# Mutations in a minibinder against flagellar protein FliS

The target is flagellar protein FliS from Rhodobacterales.

Target sequence: MSLHLARQTYKRAAQTDDALPADPHAVIGVALAELHSALGTLAAAAELRRPLPPRSMTLALSSIYLLQSSLDFERGGEIATSLFQVYEYCREQVAVAFRDKGEGADGLARATEFIATLREAWQSMDARGAAG

Starting binder sequence: SNKYTRAIIKILKILLDFLADLEKEKKKKKKKGDDKEKIEKIEKLIKDLKRGLRRFVRRYMRENGDDLSEEEMDEFRSIYRRLEQ

Predicted starting complex, target first:
Amino acid sequence: MSLHLARQTYKRAAQTDDALPADPHAVIGVALAELHSALGTLAAAAELRRPLPPRSMTLALSSIYLLQSSLDFERGGEIATSLFQVYEYCREQVAVAFRDKGEGADGLARATEFIATLREAWQSMDARGAAG
Amino acid sequence: SNKYTRAIIKILKILLDFLADLEKEKKKKKKKGDDKEKIEKIEKLIKDLKRGLRRFVRRYMRENGDDLSEEEMDEFRSIYRRLEQ
């Protein structure tokens, strides 16, 4: 899998004058992993009708913000637009579950499954992998 | 070239699976008699995703067709058909 799609879909983060991430592909991978974990925790809490952990809500929302703000619409085109819309769906499911845990559990589970699958695809796009 | 195209096909299939899940969610909300506004939001998302992805697939096949294997072209055609439903 090539890093080429990653660079067409997501901007290079923080390249200019801050602590530079060593690999933009790795930064997005971490964000997807954190979002997947946070959504899973929220989905489990919602299913059990327990209070949504505030830290997991914060992690989910900040991860979604990072992923959306990292999209490169000029180079990524309709794929970037589609991913933005799916991330909006994820954010809305957190809001639904915050208002009504019983209503939001299915949406959070669906979002969790999508992010898990996207994360697996993203990880398989490692440009530094041994020749396949 | 081949690795990039395979990554695109993989992402498109993930988005198709998500669309299928959204269709199931829409049907479930309709059966429950859920809020009309919530159902309309899901319908708009499905419609917008399908439209954008159909445009992408059509453009990608047109611009890259000479570099696609027959298997890759068949996958794009299959994806496009599913996006038209």

All structures and effects described here are computed rather than measured, and may not reflect real binding.

## K to M at position 10 and F to Y at position 18

In this variant, the predicted interaction with the target is greatly weakened. In the starting design, binder K10 lies against target A121 and hydrogen-bonds to S124, while binder F18 rests on target V86, Y89, R110 and F114. Both sit in the binder's first helix. Methionine cannot replace lysine's hydrogen bond, and tyrosine brings a hydroxyl into a largely nonpolar site. Either could be costly, but the variant cannot be placed reliably on the target. The starting design is retained.

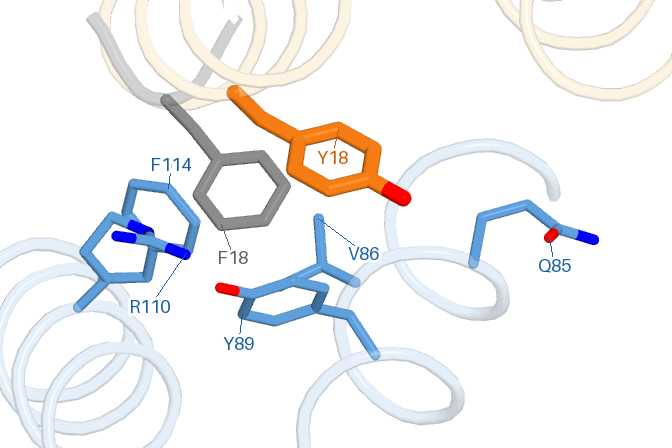
F to Y at binder position 18 beside target Q85, V86, Y89, R110 and F114, with the old side chain gray, the new one orange and target residues blue. Each close-up shows one of several predicted models, with close polar atoms joined by dashes; the description keeps to bonds found in a majority of the models.

## G to I at position 52

This mutation lowers predicted affinity relative to the starting design. Binder G52, in the second helix, only grazes target E78. Isoleucine makes fuller contact with E78, but nearby binder L49 loses target Q85 and V86. The branched side chain may hold the helix away from the target, offering only a nonpolar group to a charged residue in return. Glycine stays.

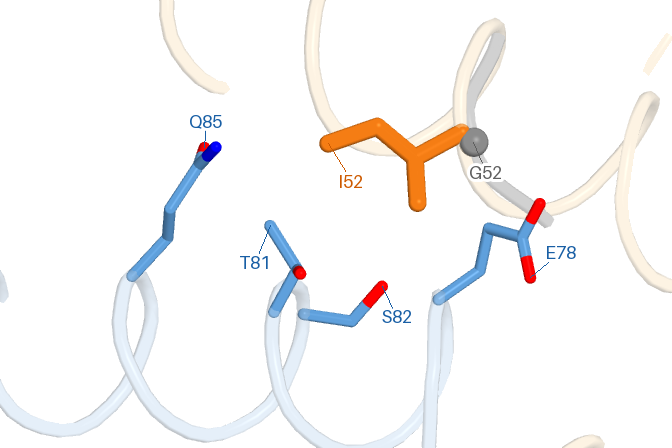
G to I at binder position 52, with target E78, T81, S82 and Q85.

## D to V at position 21 and K to N at position 38

Predicted affinity goes up with this pair. Binder D21, in the first helix, touches target R110 but lies near the like charge of target E113. Valine removes that charge and settles against target Y89, R110 and F114. In the second helix, N38 gives up the salt bridge from binder K38 to target E103 and finds no lasting partner.

Neighboring contacts also shift: binder I14 gains target L118, binder L15 moves from target F114 to S82, and binder F18 gains target Q85, while binder L22 and E25 stop packing against target Y89 and R110, respectively. Valine beside two aromatic rings is a plausible source of the gain, although neither mutation is tested alone. This variant becomes the best design so far.

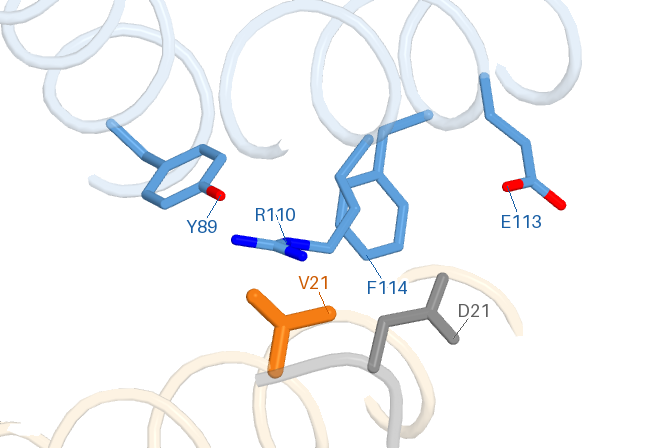
D to V at binder position 21, with target Y89, R110, E113 and F114.

## L to I at position 19 and L to K at position 22

In this variant, the modelled interaction is stronger than in the best design so far. Neither first-helix leucine has a persistent target contact beforehand. Binder I19 likewise has none, and binder K22 just brushes target E92, whose charge it complements. Elsewhere, binder I11 gains target A121 and binder L49 loses target Q85. These small differences do not clearly explain the improvement or assign it to either mutation. Both are carried forward.

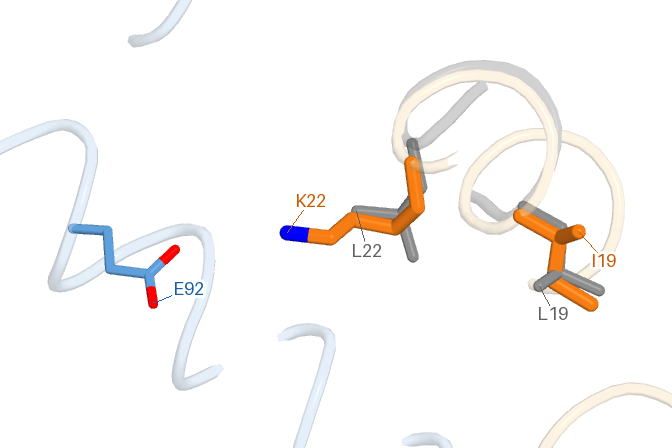
L to K at binder position 22 and L to I at position 19, with target E92.

## A to Q at position 7 and E to R at position 25

These first-helix mutations sharply reduce predicted affinity. Binder A7 sits against target M125, and the longer glutamine also reaches target S124. However, binder Y4 loses target M125 and binder I11 loses target A121, suggesting crowding at this end of the helix. At binder position 25, glutamate lightly touches target Y89 and Q93, whereas arginine brushes only Y89. The charge reversal could also matter, and the two effects cannot be separated. Neither mutation is kept.

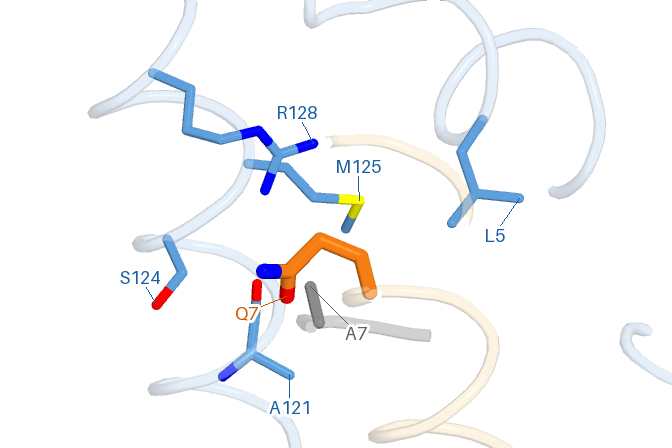
A to Q at binder position 7, with target L5, A121, S124, M125 and R128.

## L to F at position 15 and E to R at position 25

Predicted affinity falls steeply for this pair, and no dependable bound arrangement emerges. In the best design so far, binder L15 lies against target S82, where a rigid aromatic ring may be too bulky. The arginine at position 25 is shared with the preceding variant, however, so the loss cannot be assigned to phenylalanine. Both mutations are discarded.

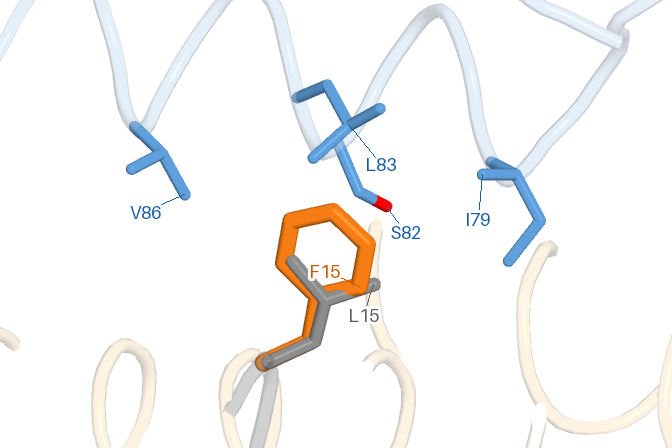
L to F at binder position 15, overlaid on the earlier design's pose, with target I79, S82, L83 and V86.

## K to Q at position 3 and D to V at position 17

In this variant, the predicted interaction is essentially preserved. Binder position 3, near the start of the first helix, only skims target S124 as either lysine or glutamine. At binder position 17, valine turns aspartate's marginal contact with target F114 into closer packing. The added nonpolar contact brings no evident net benefit, and the best design so far is unchanged.

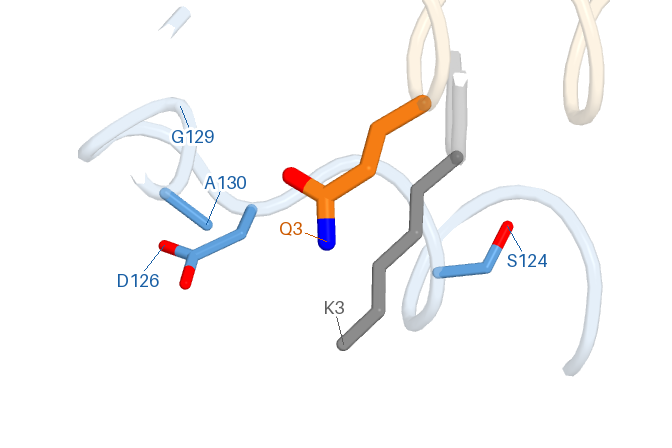
K to Q at binder position 3, with target S124, D126, G129 and A130.

## F to P at position 18 and R to N at position 55

Together, these mutations greatly lower predicted affinity and leave the binder's placement uncertain. Binder F18 had covered target Q85, V86, Y89 and F114. Proline removes that ring and, lacking a backbone amide hydrogen, tends to disrupt a helix. In the second helix, uncharged asparagine cannot maintain the salt bridge from binder R55 to target E78. Either change could account for the loss, and neither is retained.

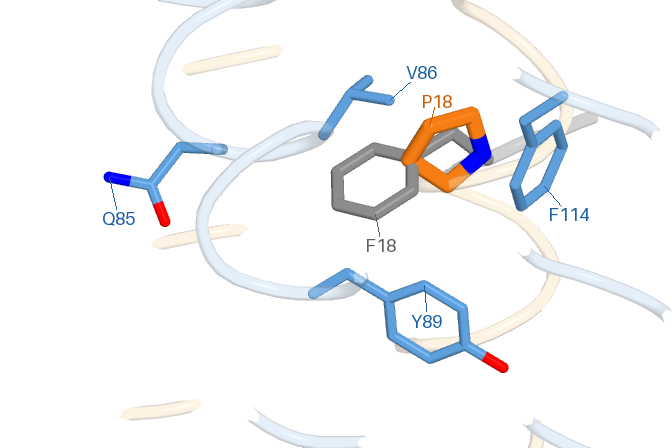
F to P at binder position 18, overlaid on the earlier design's pose, with target Q85, V86, Y89 and F114.

## F to L at position 18 and E to N at position 25

Computed affinity is far down for this pair. Binder L18 touches the same target residues as phenylalanine: Q85, V86, Y89 and F114. Binder N25 loses glutamate's light contacts with target Y89 and Q93. Target F114 gains binder I14 and D17 but loses V21, and binder L49 regains target Q85. The contacts alone do not explain so large a drop. Leucine may fill the site less completely than an aromatic ring, or the loss of glutamate may be responsible. The variant is set aside.

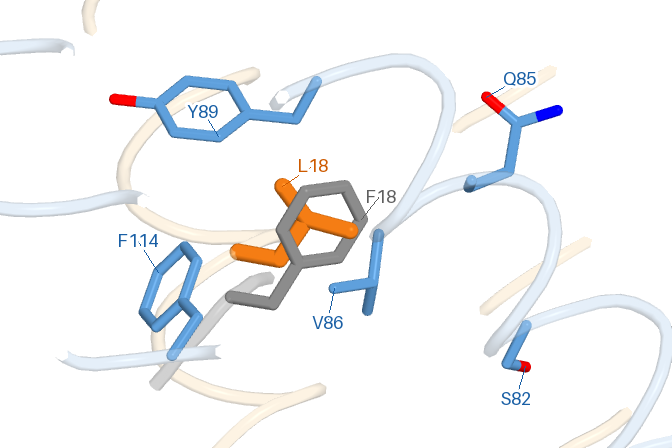
F to L at binder position 18, with target S82, Q85, V86, Y89 and F114.

## I to M at position 11

In this variant, the predicted interaction is weakened. Binder I11, in the first helix, fits against target I79, L118 and A121. Methionine keeps I79 and L118 but exchanges A121 for L83, and binder Y4 loses target M125. Both side chains are nonpolar, so shape probably matters here: compact, branched isoleucine may seat the helix better than a longer, flexible chain. Isoleucine stays.

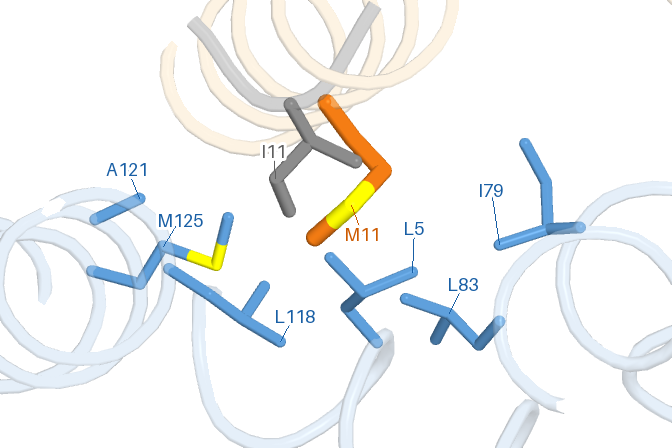
I to M at binder position 11, with target L5, I79, L83, L118, A121 and M125.

## K to R at position 10 and E to R at position 25

The two arginines lower predicted affinity substantially. Binder K10 rests on target T117 and A121. Arginine keeps A121 and trades T117 for packing and a salt bridge with target E120. Binder R25 only grazes target Q93, while binder L49 gains target T81 and Q85. These contacts do not account for the decline. Every variant replacing binder E25 fares much worse, which suggests that the glutamate matters, perhaps through its charge, although it is never changed alone. Neither mutation is adopted.

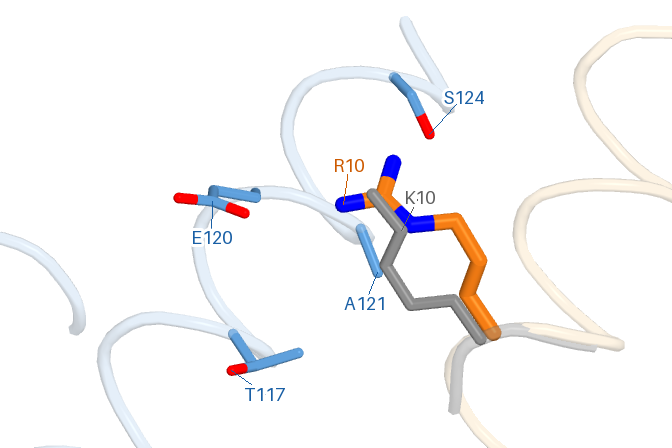
K to R at binder position 10, with target T117, E120, A121 and S124.

## A to G at position 7 and K to R at position 28

Predicted affinity is about level for this pair. Without alanine's methyl group, binder position 7 goes from packing against target M125 to faint contacts with A121, S124 and M125. Binder I11 also loses target A121. Binder position 28, late in the first helix, stays positive and has no stable target partner in either form. Position 7 thus appears to tolerate a smaller residue, but the variant does not replace the best design so far.

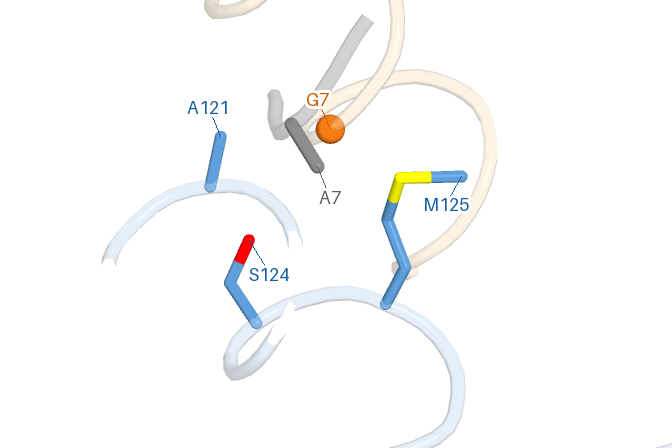
A to G at binder position 7, with target A121, S124 and M125.

## I to M at position 14

In this variant, the interaction is predicted to be strengthened. Binder I14, midway along the first helix, contacts target T117 and L118. Methionine keeps T117 and exchanges L118 for F114. Its flexible, sulfur-containing chain may fit more closely against the aromatic ring, and it also suits a helix better than isoleucine does. The same substitution is unfavorable at position 11, so its value evidently depends on the site. This variant becomes the best design so far.

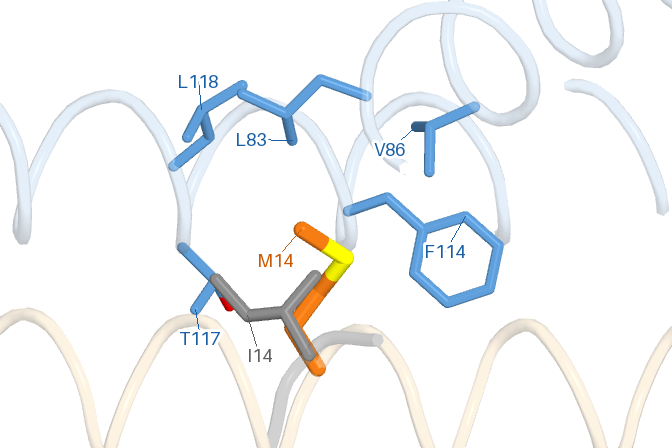
I to M at binder position 14, with target L83, V86, F114, T117 and L118.

## K to E at position 22 and L to I at position 53

These mutations reduce predicted affinity. Binder K22 lightly touches target Y89 and E92, whereas glutamate keeps only Y89 and may be repelled by E92. In the second helix, binder L53 skims target E78, I79 and S82, but isoleucine reaches only S82. Packing against target E78 also passes from binder F56 to R55. Either the charge reversal or the altered shape could be responsible, and neither mutation is kept.

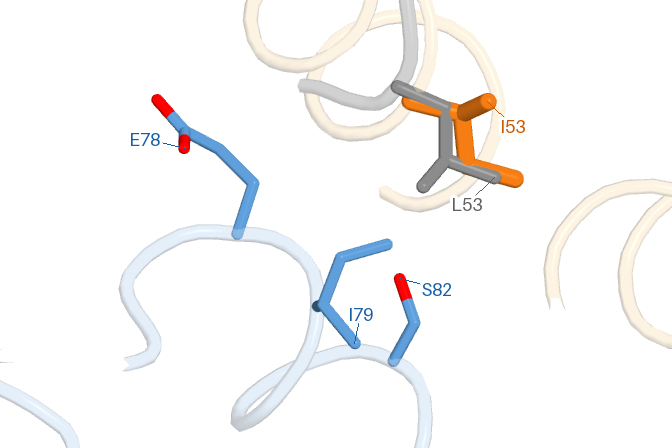
L to I at binder position 53, with target E78, I79 and S82.

## M to V at position 14 and R to Y at position 59

Modelled affinity is down for this pair. Binder V14 retains methionine's contacts with target F114 and T117 and adds L118, although the shorter side chain may fit less snugly. In the second helix, binder R59 forms a salt bridge with target E78, while tyrosine makes no sustained target contact. The lost charge pair is a plausible cause, but valine may contribute. Methionine and arginine stay.

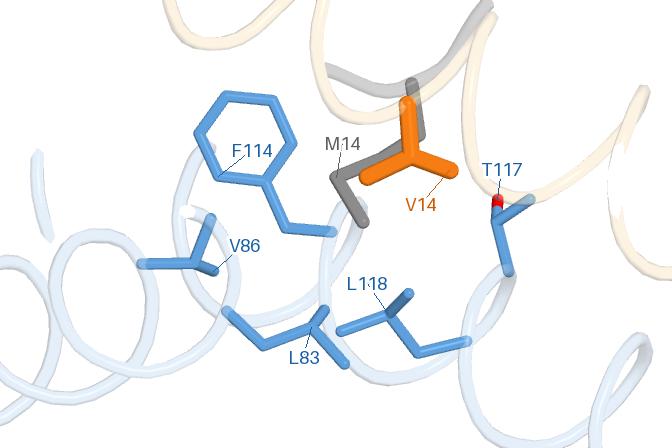
M to V at binder position 14, with target L83, V86, F114, T117 and L118.

## K to A at position 3

In this variant, the predicted interaction remains about the same. Alanine, like lysine, makes only glancing contact with target S124. Together with the earlier glutamine variant, this suggests that binder position 3 needs neither length nor charge. The mutation is not carried forward.

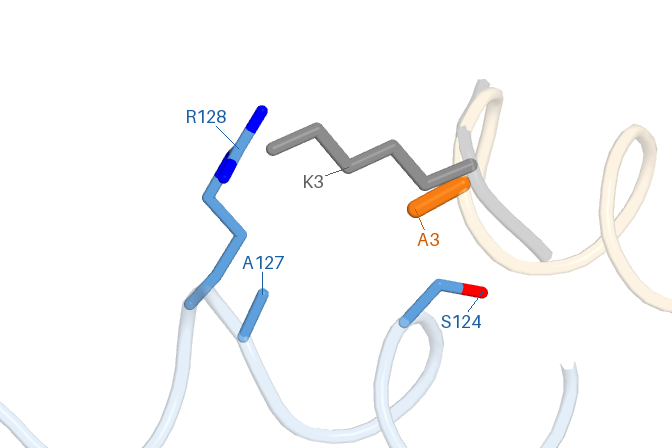
K to A at binder position 3, with target S124, A127 and R128.

## L to F at position 53 and R to Y at position 55

These second-helix mutations cause a large fall in predicted affinity. Binder F53 presses against target S82 but loses leucine's light contacts with E78 and I79. Binder Y55 lies against target E78 without arginine's salt bridge, and binder F56 loses its contact with E78. The missing charge pair and crowding by two new rings are both possible causes. Neither mutation is retained.

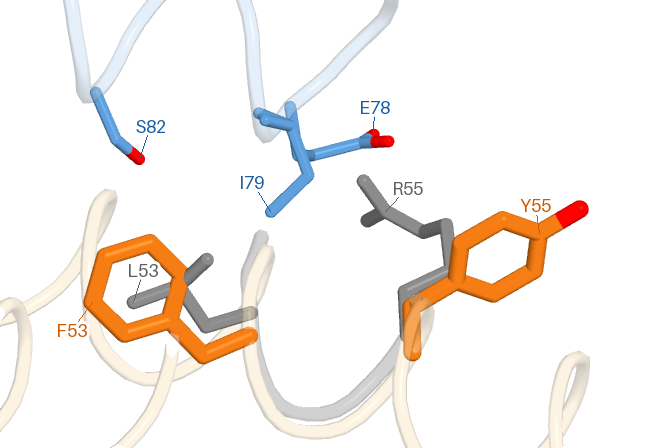
L to F at binder position 53 and R to Y at position 55, with target E78, I79 and S82.

## The final design

The best design overall carries I to M at position 14, L to I at position 19, D to V at position 21, L to K at position 22 and K to N at position 38. It is predicted to bind far better than the starting design, with a confidently modelled interface.

Final binder sequence: SNKYTRAIIKILKMLLDFIAVKEKEKKKKKKKGDDKENIEKIEKLIKDLKRGLRRFVRRYMRENGDDLSEEEMDEFRSIYRRLEQ

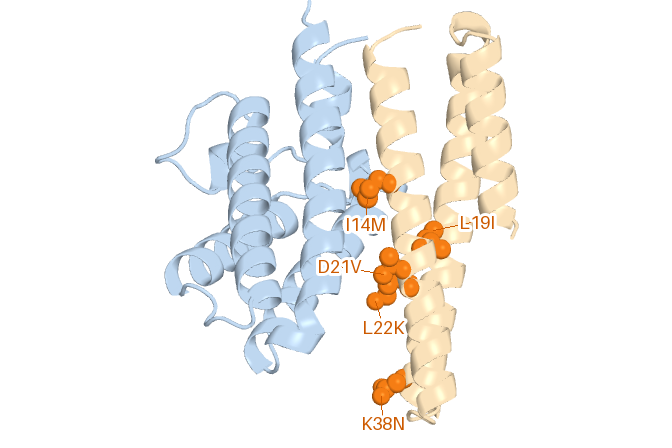
The final complex, with the target pale blue, the binder pale orange and side chains that differ from the start as orange spheres.

## What the target favors

The predictions favor a nonpolar face on the binder's first helix. Binder Y4 and a small residue at position 7 meet target M125, branched I11 fits against target L118 and A121, and flexible M14 covers target F114 and T117. Binder L15 meets target S82, while aromatic F18 and compact V21 share target Y89 and F114. At the edge, binder K10 pairs with target E120.

On the second helix, the favored arrangement places binder L45 and L49 against target Q85 and S82, respectively, and binder F56 against target E78 and I79. Binder R55 and R59 supply positive charge to target E78.

The clearest changes to avoid are isoleucine at binder position 52 and methionine at position 11, each unfavorable alone. Paired mutations also argue, less directly, against replacing binder F18, E25, L53, R55 or R59, or making position 22 acidic. Position 3 appears tolerant. Throughout, an added contact does not by itself raise predicted affinity, and side chain shape and charge appear to matter more.